# A nanobody against a Maribacter DUF4369 domain-containing protein

The surface covered by this nanobody consists of strands and loops that present several glutamates among glycines, prolines and a few hydrophobic side chains. It belongs to a DUF4369 domain-containing protein from Maribacter, and the sequence shown may be a single domain of that protein.

Target sequence: MVKKIILSVLIISFFSCKKDHKRIRILSFKQEERLLVEPYGLMPYSMFNLRIKGYVNDTIYLRTEGVYNLEFKLHGKIDTLWNSDYYGEGPIECIFLPYKATEGQLDIEMKL

Starting nanobody: EVQLVESGGGLVQAGGSLRLSCVASGIDFLSDSLAWYRQPPGNERDWVATIYRDLTFYADSVKGRFTVSRDNAKNTLYLQMNSLEPEDTATYYCWDRRRKIWGQGTLVTVSS

Here is the predicted structure of the unmutated complex.
Amino acid sequence: MVKKIILSVLIISFFSCKKDHKRIRILSFKQEERLLVEPYGLMPYSMFNLRIKGYVNDTIYLRTEGVYNLEFKLHGKIDTLWNSDYYGEGPIECIFLPYKATEGQLDIEMKL
Amino acid sequence: EVQLVESGGGLVQAGGSLRLSCVASGIDFLSDSLAWYRQPPGNERDWVATIYRDLTFYADSVKGRFTVSRDNAKNTLYLQMNSLEPEDTATYYCWDRRRKIWGQGTLVTVSS
Repeated sequence: MVKKIILSVLIISFFSCKKDHKRIRILSFKQEERLLVEPYGLMPYSMFNLRIKGYVNDTIYLRTEGVYNLEFKLHGKIDTLWNSDYYGEGPIECIFLPYKATEGQLDIEMKL
Repeated sequence: EVQLVESGGGLVQAGGSLRLSCVASGIDFLSDSLAWYRQPPGNERDWVATIYRDLTFYADSVKGRFTVSRDNAKNTLYLQMNSLEPEDTATYYCWDRRRKIWGQGTLVTVSS
């Protein structure tokens, strides 16, 4: 039952198909997950936005690499927004690490 | 103890080419996210190009003329600059985004 819901959300996410705006829903806490945003060449970017929302049953880490190298240590009920100036200087990759958490639901959205 | 050293700058006529190198010392290999920046005389440091693993990104002003690349065996980042214009005159710096280390710079002067 849960697998069908996950598959439906992933299909919707693939239809948005913008490399500068990505969203993932994490329901499995057994492995790390990666989400990459890349700029389009001639776009006049000004801001990077990262939204992390959901619930986890213990501590997780979220790290970014690329233009921004950040670390978030999160637990419980999560509704975090982080943003900063961005001018198209390269990609940003978010890395989800389940760490101590074994259960939860976490939405991660990255927008250039 | 970790250092980035740029080389290959010099005086060149408009339309010419130069290849810049950035050698990393005090580490075993280059970071995944590396960039070239330049500082024109009397101006702020501007982004030129990024390499993230095997992905490359360029400022609009250099796209099609400049190529960033890396040689992990030599711990070296390169910038091939073709069709140089007087507006490319600047001190060029390499930037290790993960380690937050700048090189000391190499001067490129393009005469008309």

Residues are numbered sequentially along each chain, without an antibody numbering scheme. All structures and effects on binding described here were computed, and none was measured. Each round made a replacement in the reference, the best design up to that point, which was initially the starting nanobody.

## Round 1: Y52H

Binder Y52, in CDR2, lay against target E65, G66, P91 and E93 and hydrogen-bonded to E93. Histidine brought a large predicted loss. The variant could not be placed reliably on the target, so its contacts are unknown. The smaller ring may have been unable to span the same surface.

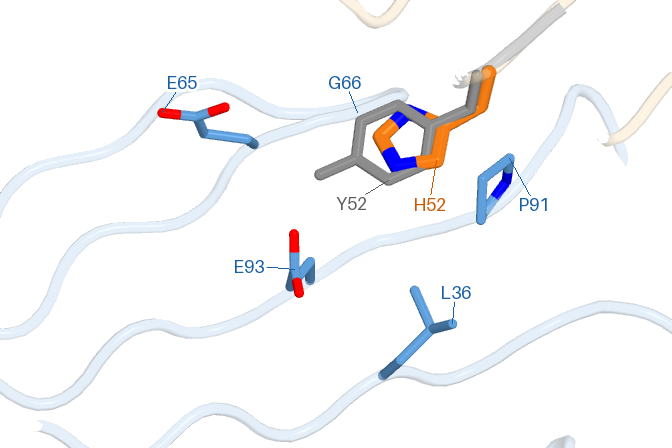
Y52H beside target L36, E65, G66, P91 and E93, with the old side chain gray, the new one orange and target residues blue. The close-ups each come from a single predicted structure, whose polar contacts are dashed; the discussion ignores those that don't recur across predictions.

## Round 2: D32N

In CDR1, binder D32 held its negative charge close to that of target E65. With asparagine, predicted binding was improved, and D32N entered the reference. N32 hydrogen-bonded to E65, although binder R98 lost its salt bridge to that glutamate. Exchanging a repelling carboxylate for a similarly sized hydrogen-bond donor probably outweighed that loss.

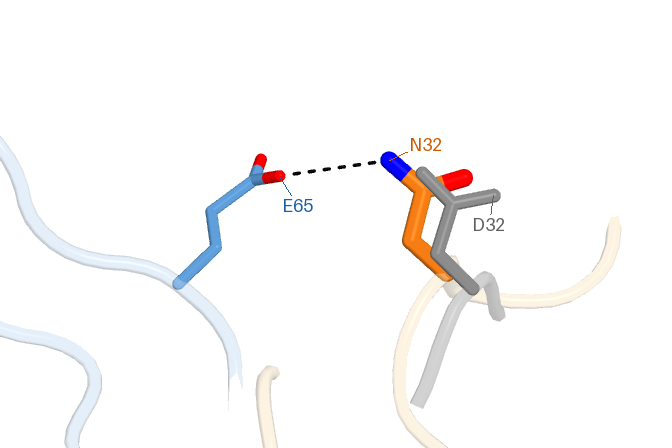
D32N shown with target E65.

## Round 3: F57Y

Binder F57, in CDR2, rested on target P39, G90 and P91. Tyrosine gave a predicted gain and was carried forward alongside N32. Y57 kept those contacts, lay against target E38 and hydrogen-bonded to it. The added hydroxyl seemed to supply a polar partner for the glutamate while preserving the ring's fit against the prolines.

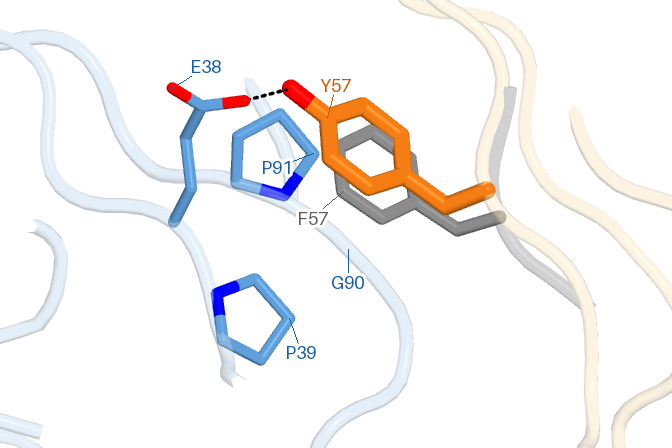
F57Y with target E38, P39, G90 and P91.

## Round 4: Y52G

Binder Y52 now hydrogen-bonded to both target E65 and E93, while still covering G66 and P91. Predicted affinity was much lower with glycine. G52 only grazed E65 and G66, and the nanobody shifted. New hydrogen bonds from binder S33 and Y37 to the target backbone apparently could not make up for the missing side chain.

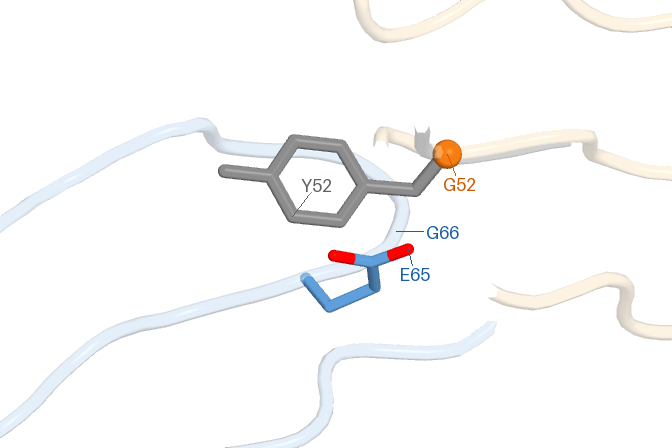
Y52G near target E65 and G66, with the old binder laid onto the new pose.

## Round 5: Y57V

The ring of binder Y57 covered target E38, P39, G90 and P91, with a hydrogen bond to E38. The predicted effect of valine was negative. V57 still met the prolines and G90 but no longer reached E38, which binder L55 now touched. A short, branched side chain was probably a poor substitute for a polar ring.

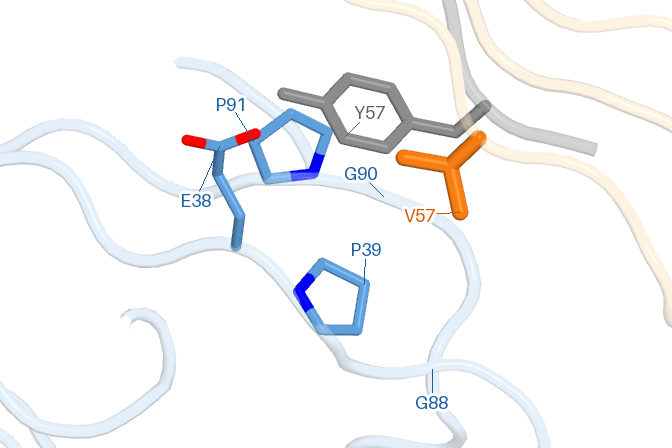
Y57V among target E38, P39, G88, G90 and P91.

## Round 6: R97E

In CDR3, binder R97 leaned on target V67 and hydrogen-bonded to the backbone of E89. Reversing its charge left predicted binding essentially unchanged, and the reference kept arginine. E97 only brushed target G66, V67 and N69, and binder S33 lost its hydrogen bond to the G66 backbone. These contacts evidently counted for less than their appearance suggested.

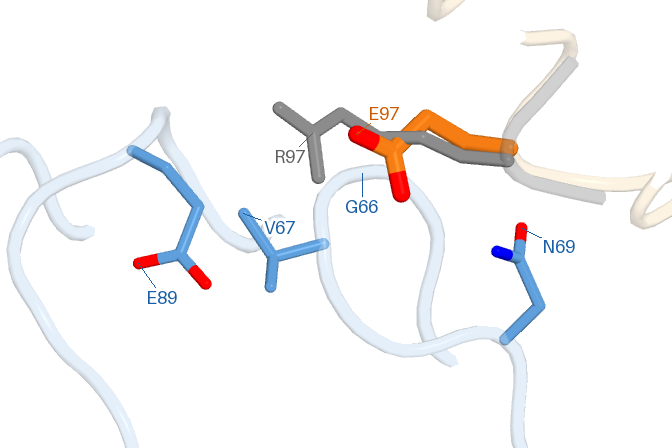
R97E with target G66, V67, N69 and E89.

## Round 7: Y57H

Histidine replaced binder Y57, the residue that hydrogen-bonded to target E38 and covered the nearby prolines. Predicted affinity stayed about level, and tyrosine was retained. H57 touched E38, P39, G90 and P91 without the hydrogen bond, and binder L55 also met E38. A flat, polar ring reaching across this patch may therefore have mattered more than that particular bond.

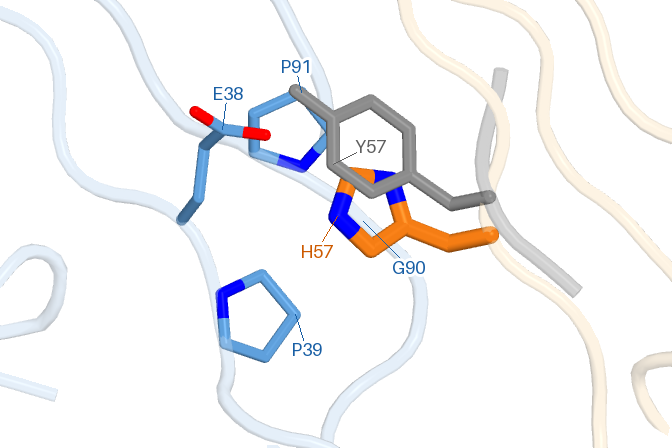
Y57H against target E38, P39, G90 and P91.

## Round 8: T50A

Binder T50, in CDR2, hydrogen-bonded to the backbone of target E89 and sat against G90. Alanine had no appreciable predicted effect, so threonine stayed. A50 scarcely reached E89, and binder W47 also lost its hydrogen bond to that backbone. Neither bond appeared essential when position 50 held a small side chain.

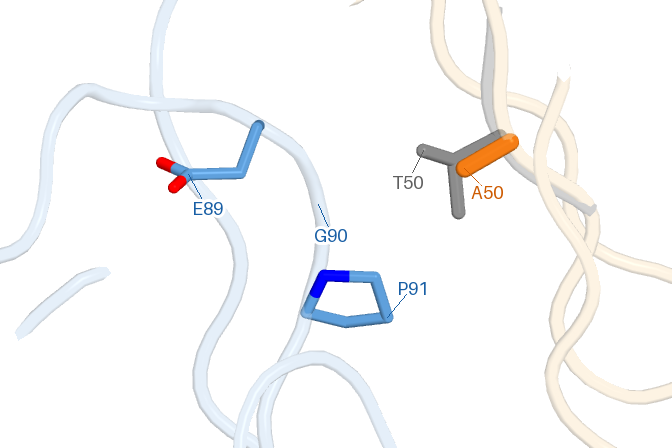
T50A beside target E89, G90 and P91.

## Round 9: T50D

Aspartate took the place of binder T50, next to the target's E89 backbone and G90. Predicted binding was sharply reduced. D50 still touched G90, but neither it nor binder R97 hydrogen-bonded to the E89 backbone. Since alanine had been tolerated, the likely trouble was the group added: a carboxylate pressed against an acidic loop.

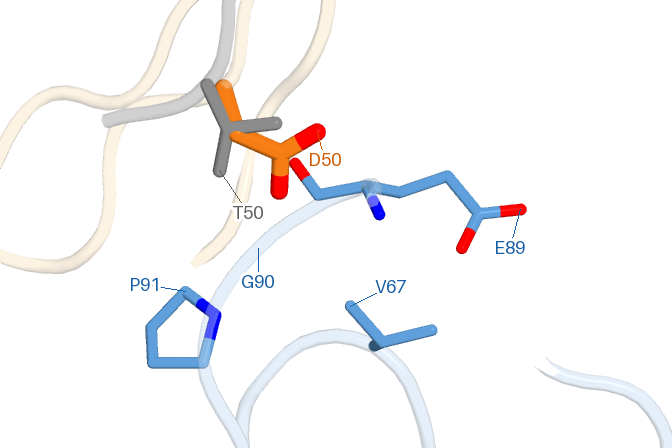
T50D with target V67, E89, G90 and P91.

## Round 10: L55I

Binder L55, in CDR2, made only glancing contact with target L36. Its isomer isoleucine produced a predicted loss. I55 lightly touched target E38 instead, and binder R98 settled against target N69. These small differences did not explain the result.

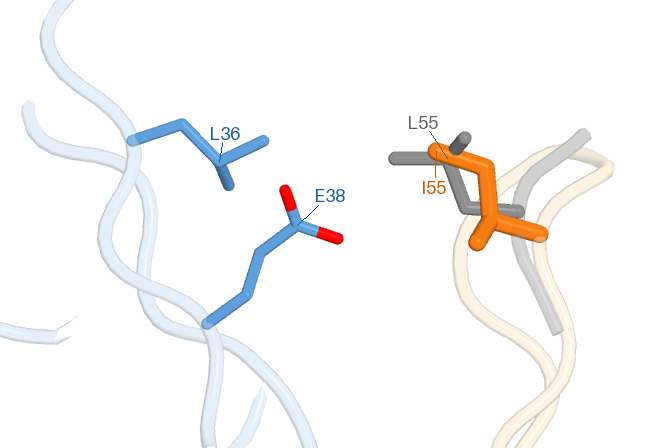
L55I near target L36 and E38.

## Round 11: R98Q

Binder R98, in CDR3, only skimmed target N69 in the reference. With glutamine, the predicted effect was neutral, and the replacement was not kept. Q98 made fuller contact with N69, while binder W47 lost its hydrogen bond to the E89 backbone and binder T50 left G90. The positive charge seemed dispensable, consistent with its salt bridge having already gone.

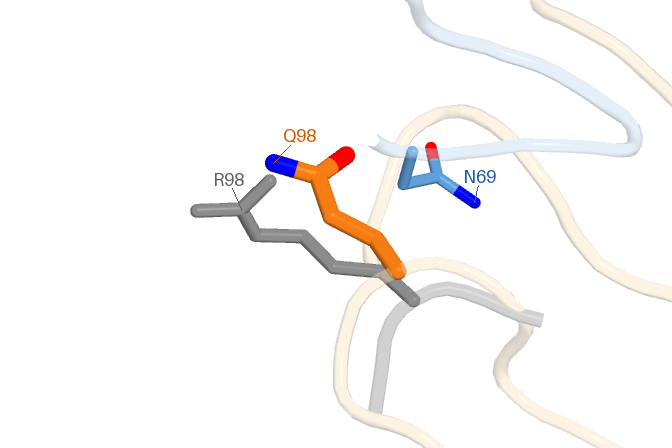
R98Q shown with target N69.

## Round 12: Y52D

Aspartate replaced binder Y52, whose ring covered target G66 and P91 and whose hydrogen bonds went to E65 and E93. The predicted loss was large. No dependable binding arrangement emerged. Removing the ring and putting a negative charge near both glutamates would each be expected to hurt, and this variant could not separate the two.

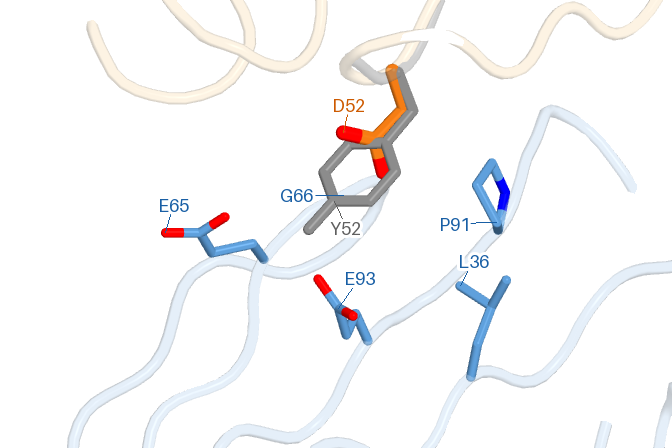
Y52D laid onto the earlier design's pose, with target L36, E65, G66, P91 and E93.

## Round 13: Y57L

Binder Y57, spanning target E38, P39, G90 and P91, was changed to leucine. Predicted affinity was far lower. L57 touched only P39 and G90, and binder D60 lost contact with target L42. As with valine, hydrophobicity alone seemed insufficient. Leucine may have fared worse because it gave up P91 as well as E38.

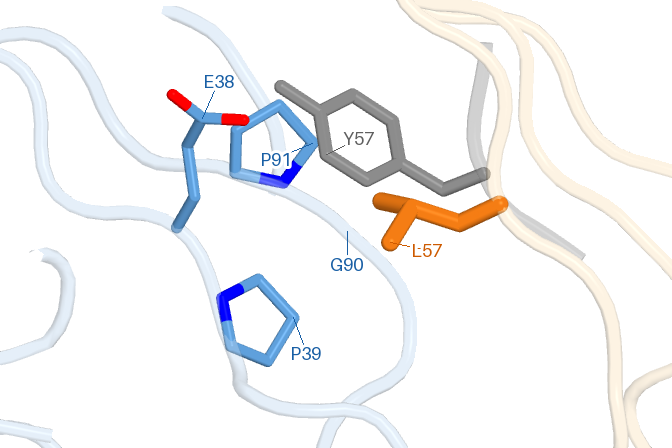
Y57L with target E38, P39, G90 and P91.

## Round 14: Y52L

Leucine was placed at binder position 52, where tyrosine had bridged target E65 and E93 while lying on G66 and P91. Predicted binding was reduced, though less severely than with histidine, glycine or aspartate. L52 stayed against E65, G66 and P91 but lost E93 and the hydrogen bonds. Nonpolar bulk apparently did part of tyrosine's job.

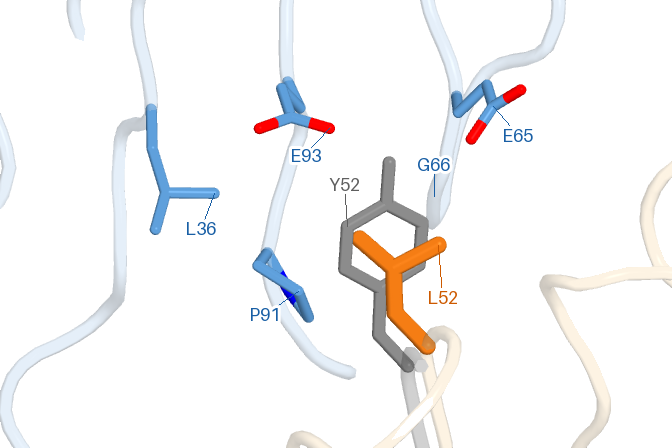
Y52L among target L36, E65, G66, P91 and E93.

## Round 15: T50N

Binder T50, which touched target G90 and bonded to the E89 backbone, became asparagine. The predicted effect was strongly negative. N50 kept the backbone bond, but binder W47 lost its own, binder R53 lost its salt bridge to target E65, and binder Y57 lost contact with E38. Because asparagine is neutral, charge alone could not explain the losses at position 50. Both it and aspartate may have been too bulky for the space.

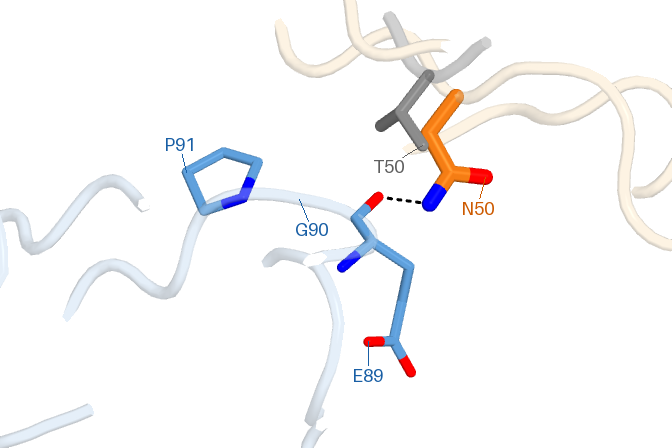
T50N beside target E89, G90 and P91.

## Round 16: Y52Q

Glutamine was substituted for binder Y52, in its site among target E65, G66, P91 and E93. A large predicted loss followed. The modelling gave no trustworthy placement for this variant. Glutamine can donate hydrogen bonds, so the comparison with leucine suggested that polarity was of little use here without a substantial nonpolar surface.

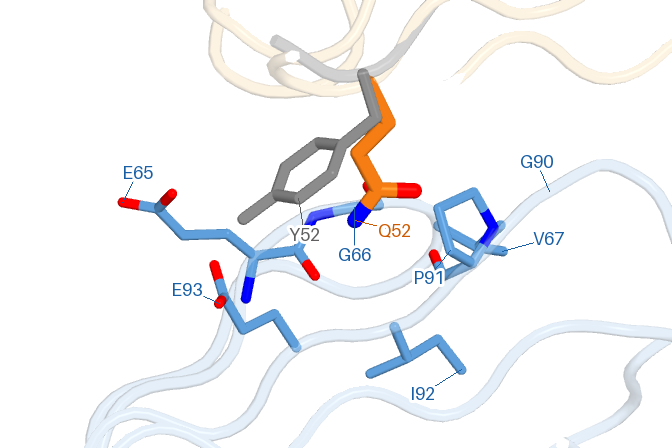
Y52Q laid onto the earlier design's pose, with target E65, G66, V67, G90, P91, I92 and E93.

## Round 17: N32W

Binder N32 hydrogen-bonded to target E65. With tryptophan, predicted affinity was lower. W32 found no consistent contact with the target, and neighbouring binder S33 lost both its packing and its hydrogen bond at G66. The large ring probably disturbed this part of CDR1 while offering nothing in return.

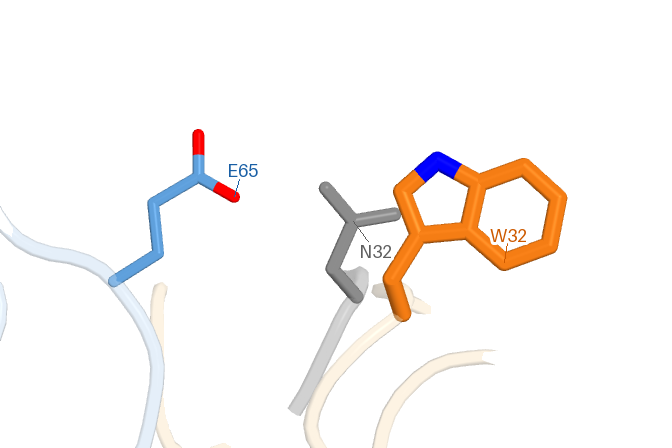
N32W shown with target E65.

## The resulting design

The best design was D32N/F57Y, the reference since round 3. Its predicted binding was greatly improved over the start, although the modelled interface was only moderately confident.

Final nanobody: EVQLVESGGGLVQAGGSLRLSCVASGIDFLSNSLAWYRQPPGNERDWVATIYRDLTYYADSVKGRFTVSRDNAKNTLYLQMNSLEPEDTATYYCWDRRRKIWGQGTLVTVSS

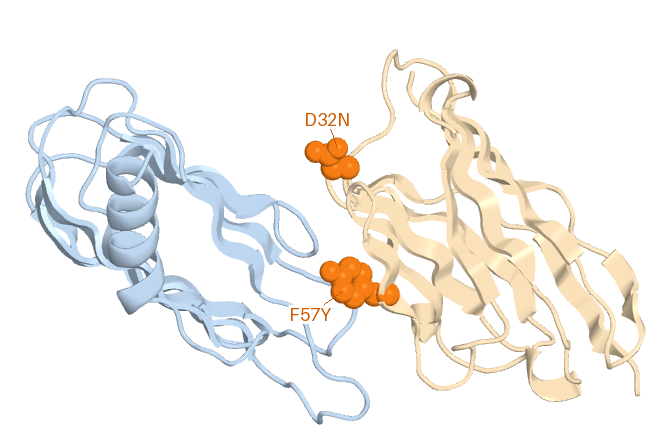
The whole final complex, with the target pale blue, the binder pale orange and the side chains that differ from the start as orange spheres.

## What this target wants from a binder

The predictions favored polar aromatic side chains in CDR2, laid over the target's glycines and prolines and reaching its glutamates. Binder position 52 was the most demanding: tyrosine covered target G66 and P91 while bonding to E65 and E93, and every alternative tried gave a predicted loss. At binder position 57, tyrosine or histidine suited the patch from target E38 to P91 better than valine or leucine, and tyrosine also outperformed phenylalanine.

Near target E65, the predictions favored a small, neutral donor at binder position 32, with asparagine preferred to aspartate or tryptophan. Binder position 50 accepted threonine or alanine against the target's E89 loop, whereas aspartate and asparagine are best avoided. Leucine was preferred to isoleucine at binder position 55, for no evident reason.

Binder R97 and R98 each tolerated the replacement tried. Binder S33, W47, R53 and D60 also contacted the target but were never varied, so their importance remains unknown. Overall, the predictions favored keeping both CDR2 tyrosines, leaving position 50 small, and keeping acidic side chains out of positions 32, 50 and 52.